Q: What surface does the binder cover? The target is a pentapeptide repeat-containing protein from Alphaproteobacteria, and the binder is an 89-residue minibinder.

Target: MGRSEIHLPADWSKSAAGPSNRYEGKTFTGRVLLDGASFERCEFKGAVLIYAGGVPPRIANCSFVQTSFEFQDAAGRTLAFLQAMAAPSSGLSAVFKASFARLFGH

Starting binder: SNIMSLEELKELVKKFLEDPEAFEEFLEEFFEEFESQGEEFAEMVKEHKKFFSKFSHRQKVQIFGMALYVLGLGPSGDQKEFLNFLFNQ

Computed backbone of the complex, before any changes:
Amino acid sequence: MGRSEIHLPADWSKSAAGPSNRYEGKTFTGRVLLDGASFERCEFKGAVLIYAGGVPPRIANCSFVQTSFEFQDAAGRTLAFLQAMAAPSSGLSAVFKASFARLFGH
Amino acid sequence: SNIMSLEELKELVKKFLEDPEAFEEFLEEFFEEFESQGEEFAEMVKEHKKFFSKFSHRQKVQIFGMALYVLGLGPSGDQKEFLNFLFNQ
């Protein structure tokens, strides 16, 4: 009998805890939590970089190939907030369009 | 990208990093106008002010830059250059 199913969600802050979340010369190909981590001379290939609104990552001298970015939790709610403010019916869209028209255009 | 050039976005981030008062004033004008759209939007503004209150100025601008990048430029442009720029400020 194999191991039974493990129920989580992980506490993402737990996986990104402390200075020991420093990566050097590593290659990432899957979902990578950025919160609280440091990446030096790393490569992201077909990765999904996830920011959940914790301590921003430090990323230096890295390369990105076919890599996307995803906001979750508090950061995801902030992104949804910005998207709502870009709506044409919003009074704020005119202010943003004066500065960021291409970002909120449909 | 079709929304904002990479150089335009980089210049905006630099200006906000160098001038915290300008960034906060921009956000406040933005929040005030959005709040006027209705109670639902006022509740959203309150939540996001609380979210931002726990970050330093540099962190706020980095989060804002990442959001603008995702919404405007996407991965189709010089994503390598922008991501390295944003996180090495």

A: The site spans the target's C-terminal helices and neighbouring strands and loops. All structures and binding changes here are computed, not measured. Each mutant is compared with its parent, the best binder so far.

Q: Do leucine 12 to phenylalanine and glutamate 47 to phenylalanine make a tighter or looser binder?

A: Neither; predicted affinity roughly matches the parent's, so the parent stays. The starting binder has no reliable placement. The mutant sets Phe12 against target Phe100 and Leu103, and Phe47 against target Ala74 and Arg77, without evident benefit.

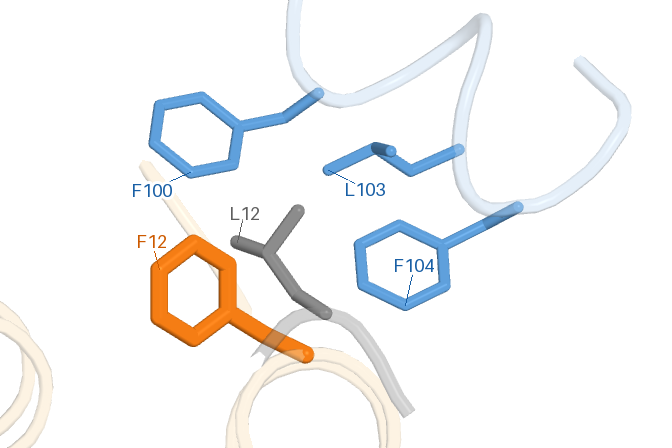
Leucine 12 to phenylalanine near Phe100, Leu103 and Phe104, with old side chain gray, new orange and target residues blue. Only one of the repeated predictions is pictured each time, with dashes for its possible hydrogen bonds; some don't hold up in repeat predictions, and the text doesn't count them.

Q: Is binding better with glutamine 59 to arginine and lysine 80 to asparagine?

A: Yes, far better in the prediction, and this becomes the parent. Placement was uncertain before; now Arg59 in helix 4 hydrogen-bonds to the target's Gly54 backbone, and Asn80 in helix 5 to its Phe64 backbone. Either or both may anchor the binder.

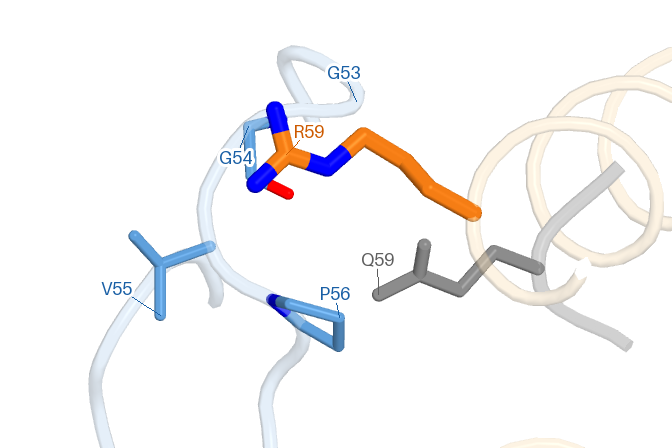
Glutamine 59 to arginine, near target Gly54 and Pro56.

Q: Which way does binding move with isoleucine 3 to phenylalanine, phenylalanine 55 to methionine and serine 76 to glycine?

A: Upward, as modelled, and these loop mutations carry forward. Residue 3 keeps target Phe96 and trades Phe100 for Lys97. Met55 loosens its hold on target Ala74, while position 76 makes no lasting contact either way. Binder Phe41 gains target Met85, but no single cause stands out.

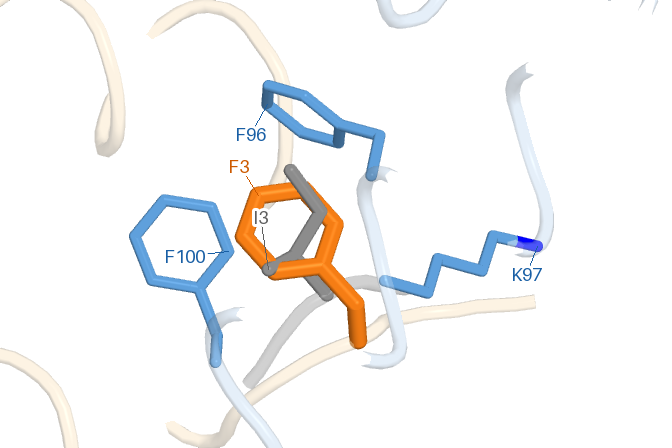
Isoleucine 3 to phenylalanine, near target Phe96, Lys97 and Phe100.

Q: Do glutamate 8 to glutamine and leucine 71 to isoleucine undermine the parent?

A: No, they improve predicted binding and are kept. Residue 8 still touches target Phe104. In helix 4, Ile71 retains target Leu79, Leu82 and Gln83 and adds Phe96, so its branching may suit this hydrophobic patch.

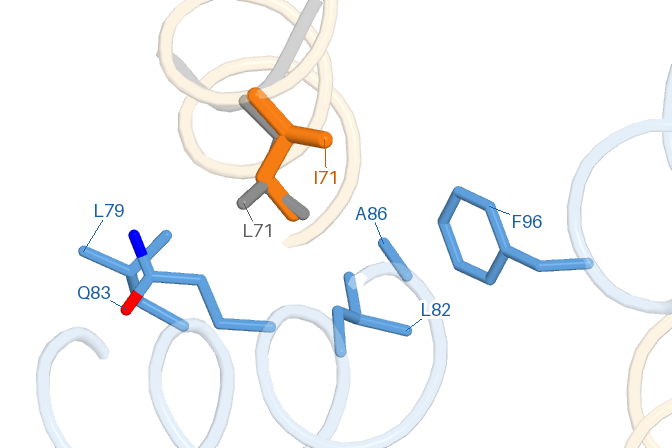
Leucine 71 to isoleucine, near target Leu79, Leu82 and Phe96.

Q: How does the mutant with methionine 4 to leucine, methionine 66 to leucine and glutamine 79 to proline bind?

A: Much like the parent, computationally, and it is not adopted. Leu66 preserves packing against target Tyr51, Phe69 and Phe71. Leu4 only grazes target Phe100, and Pro79 exchanges hydrogen bonds to target Thr67 for packing on Phe64. Gains and losses may cancel.

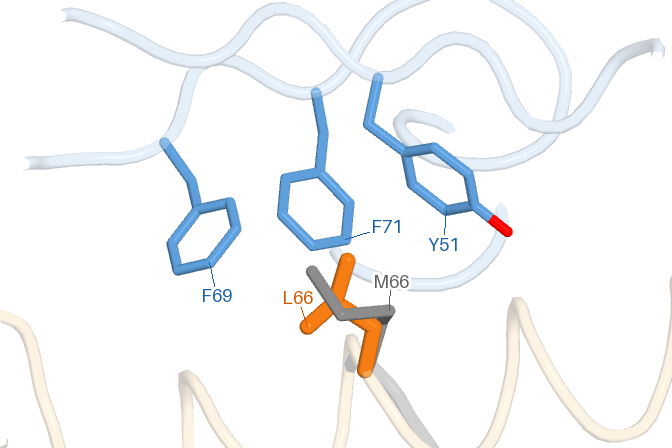
Methionine 66 to leucine, near target Tyr51, Phe69 and Phe71.

Q: Tighter or looser with glutamine 37 to methionine, leucine 68 to alanine and tyrosine 69 to phenylalanine?

A: Predicted to be far looser, so they are dropped. Residue 37 loses target Leu92 and residue 68 loses target Phe100, while residue 69 still meets the target's Phe69. Alanine is probably too short to fill leucine's space.

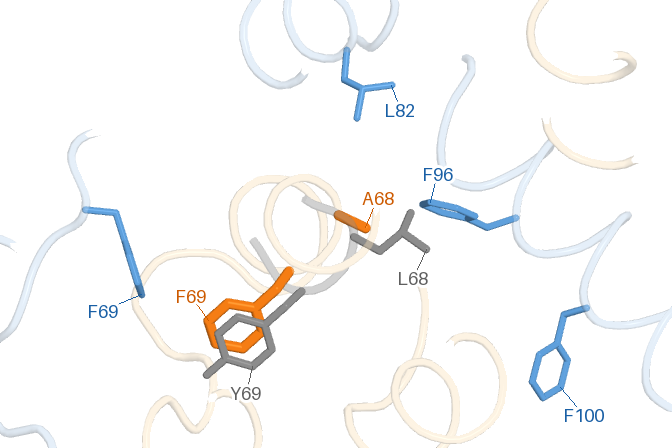
Leucine 68 to alanine and tyrosine 69 to phenylalanine, near target Phe69 and Phe100.

Q: Is binding better with phenylalanine 3 to proline and leucine 68 to glutamine?

A: No, the prediction is far worse, and the parent stands. Both original residues pack against target Phe100; the mutant cannot be placed reliably. Losing a ring and introducing an amide could each disrupt this hydrophobic cluster.

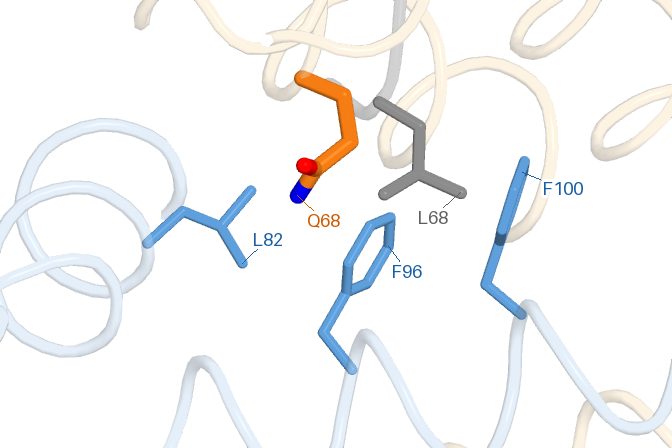
Leucine 68 to glutamine, near target Leu82, Phe96 and Phe100.

Q: Where does binding go with phenylalanine 64 to tyrosine and methionine 66 to glutamate?

A: Sharply downward in the model, so neither is kept. Tyr64 retains target Leu82 but swaps Phe100 for Thr78, and Glu66 loses target Tyr51. A carboxylate among aromatic rings is probably costly, though the new hydroxyl may contribute.

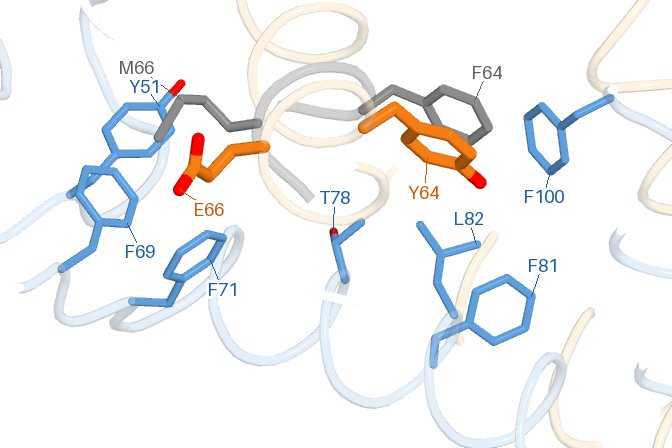
Methionine 66 to glutamate and phenylalanine 64 to tyrosine, near target Tyr51, Phe71 and Leu82.

Q: Do phenylalanine 41 to tyrosine and leucine 83 to tyrosine undermine the parent?

A: Yes, predicted binding falls steeply, and they are discarded. Residue 41 still touches target Leu92, and residue 83 target Phe64 and Phe69. However, binder Tyr69 loses target Phe69 and binder Gln79 loses a hydrogen bond to target Thr67, perhaps through crowding.

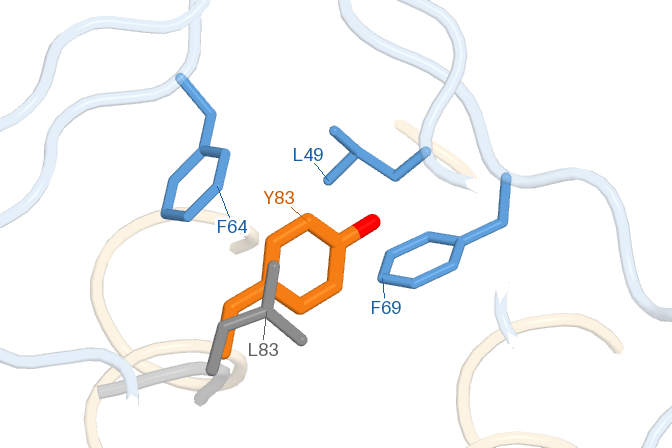
Leucine 83 to tyrosine, near target Leu49, Phe64 and Phe69.

Q: How does the mutant with histidine 48 to isoleucine and tyrosine 69 to valine bind?

A: Far more weakly, the model says, with no dependable placement; the parent remains. His48 in helix 3 lay against target Thr78 and Phe81, and Tyr69 against target Phe69. Branched side chains may replace these flat rings poorly.

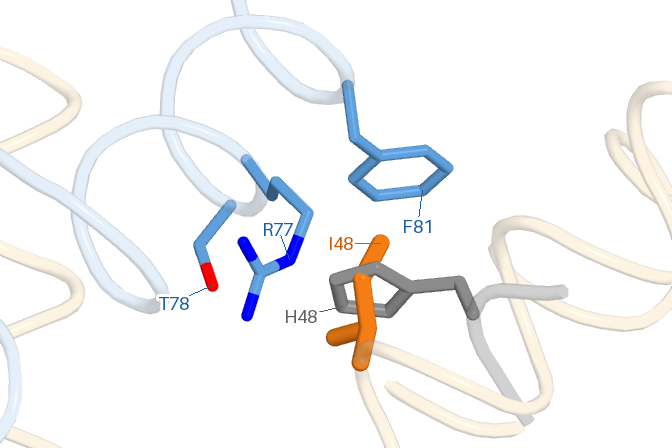
Histidine 48 to isoleucine, near target Thr78 and Phe81.

Q: Tighter or looser with phenylalanine 31 to tyrosine and leucine 73 to phenylalanine?

A: Tighter by prediction, making this the parent. Their own contacts don't explain it: residue 31 still touches target Phe81, and residue 73 still lacks a steady partner. The gain may be indirect, as binder His48 and the Ile63 backbone now hydrogen-bond to target Thr78 and Tyr51, respectively.

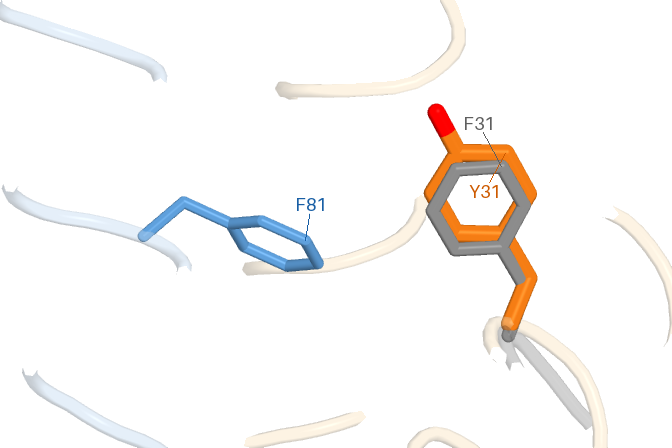
Phenylalanine 31 to tyrosine, near target Phe81.

Q: Is binding better with methionine 44 to phenylalanine and methionine 66 to arginine?

A: No, it is predicted to be far worse, and both are dropped. Met44 rested on target Phe81 and Ala84, and Met66 on three aromatic rings; now the placement is uncertain. Like glutamate, arginine may bring unwelcome charge to position 66, though bulk at 44 could also matter.

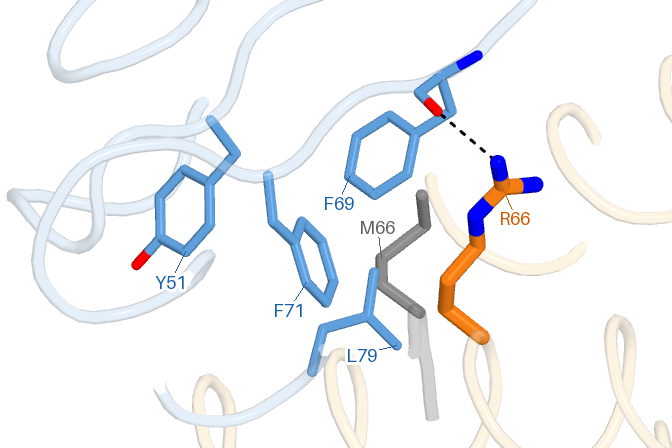
Methionine 66 to arginine, near target Tyr51, Phe69 and Phe71.

Q: Which way does binding move with phenylalanine 51 to lysine and phenylalanine 52 to isoleucine?

A: Far downward, as computed, leaving the parent in place. Phe51 packed on target Ala74 and Arg77; lysine loses Ala74 and brings positive charge beside Arg77, probably causing repulsion. Residue 52 only brushes the target in either form.

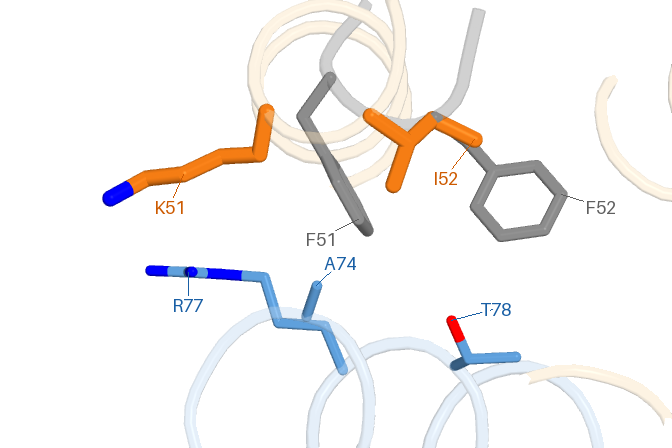
Phenylalanine 51 to lysine and phenylalanine 52 to isoleucine, near target Ala74 and Arg77.

Q: Do leucine 12 to glutamate, phenylalanine 51 to tyrosine and asparagine 84 to aspartate undermine the parent?

A: Yes, severely in the prediction, so none is kept. Tyr51 adds hydrogen bonds to target Ala74 and Arg77, but Glu12 loses target Leu103, and Asp84 loses asparagine's hydrogen bonds to the target backbone at Asn61 and Cys62. Unlike an amide, a carboxylate cannot donate to backbone carbonyls, which may matter here.

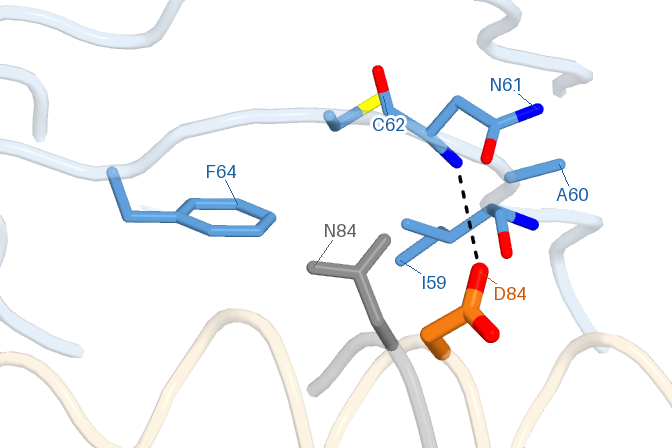
Asparagine 84 to aspartate, near target Asn61 and Cys62.

Q: How does the mutant with glutamate 11 to valine and phenylalanine 26 to tryptophan bind?

A: Its expected affinity is about the parent's, and the parent stays. Residue 11 skims target Phe104 either way. Trp26 keeps target Phe100 and Leu103 and hydrogen-bonds to the Ser99 backbone, but binder Phe64 loses Phe100, possibly offsetting that.

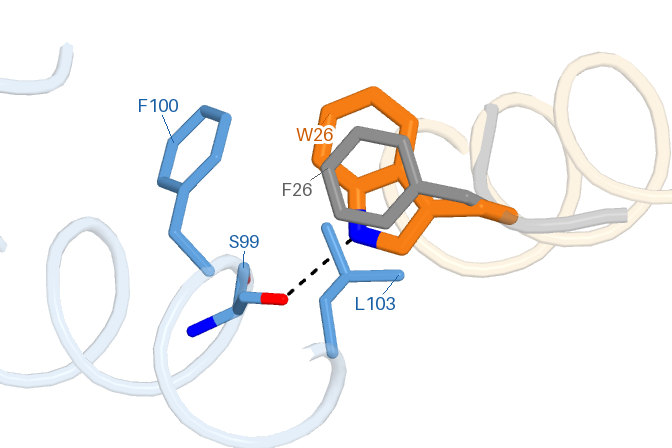
Phenylalanine 26 to tryptophan, near target Ser99, Phe100 and Leu103.

Q: Tighter or looser with valine 45 to methionine and isoleucine 71 to histidine?

A: Far looser as modelled, with no trustworthy placement, so both are discarded. Val45 touched target Phe81, and Ile71 target Leu79, Leu82 and Gln83. Polar histidine probably suits those leucines poorly, though the longer methionine could also interfere.

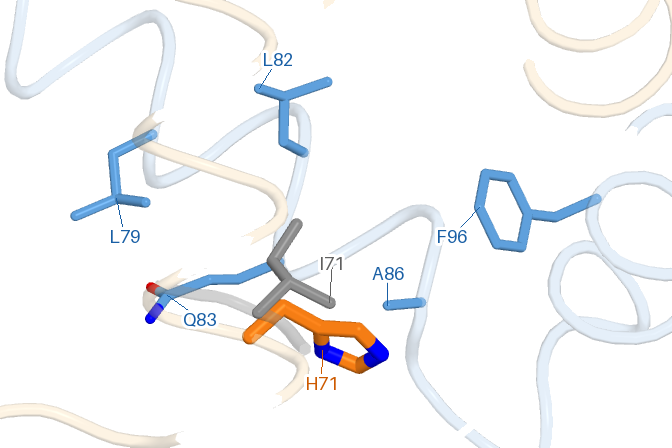
Isoleucine 71 to histidine, near target Leu79, Leu82 and Gln83.

Q: Is binding better with phenylalanine 41 to tyrosine and glutamate 47 to asparagine?

A: No, it is predicted to be about the same, and the parent stays. Tyr41 keeps target Leu92 but loses Met85; residue 47 still just grazes target Arg77. Since Tyr41 is tolerated here, Tyr83 probably caused the earlier drop, although the parents differ.

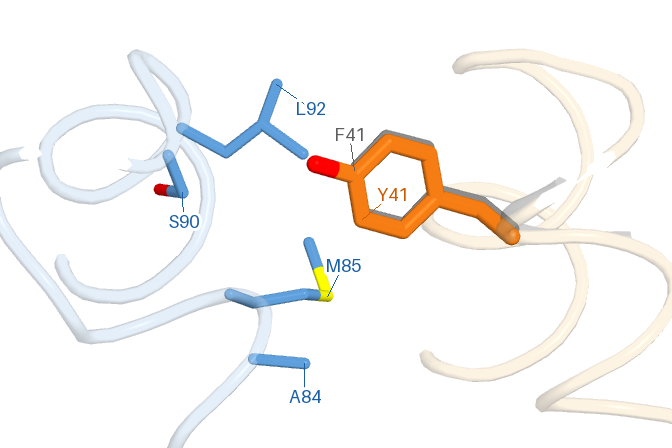
Phenylalanine 41 to tyrosine, near target Met85 and Leu92.

Q: Which design is best overall?

A: The mutant that introduced Tyr31 and Phe73, which also inherits Phe3, Gln8, Met55, Arg59, Ile71, Gly76 and Asn80. It is predicted to bind far better than the start, with a confident interface.

Its sequence: SNFMSLEQLKELVKKFLEDPEAFEEFLEEFYEEFESQGEEFAEMVKEHKKFFSKMSHRRKVQIFGMALYVIGFGPGGDQNEFLNFLFNQ

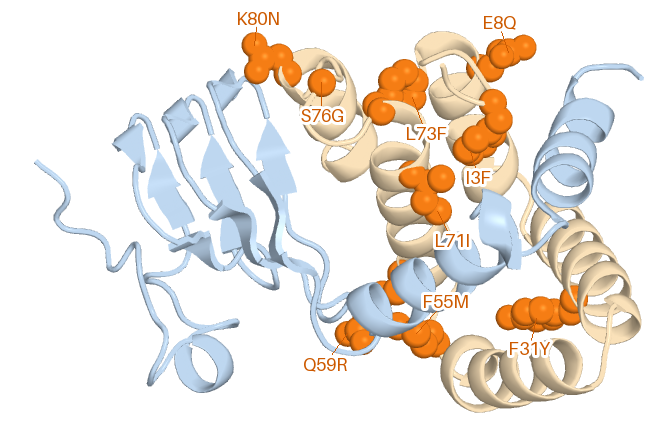
The final complex, with target pale blue, binder pale orange and side chains changed from the start as orange spheres.

Q: What does this target want from a binder?

A: The predictions favor hydrophobic packing edged with hydrogen bonds, though mutations came in groups, so individual roles are inferred. Against the target's helices, they favor aromatic residues at binder positions 3, 26, 30, 34 and 51, with Phe64, Leu68 and Ile71. Against its strands, they favor methionine or leucine at 66, a ring at 69, Leu83 and Phe87. Binder Arg59, Asn80 and Asn84 hydrogen-bond to the target's backbone, and His48 to its Thr78.

They disfavor charge at binder positions 12, 66 and 84, positive charge beside target Arg77, a small or polar residue at 68, histidine at 71 and tyrosine at 83.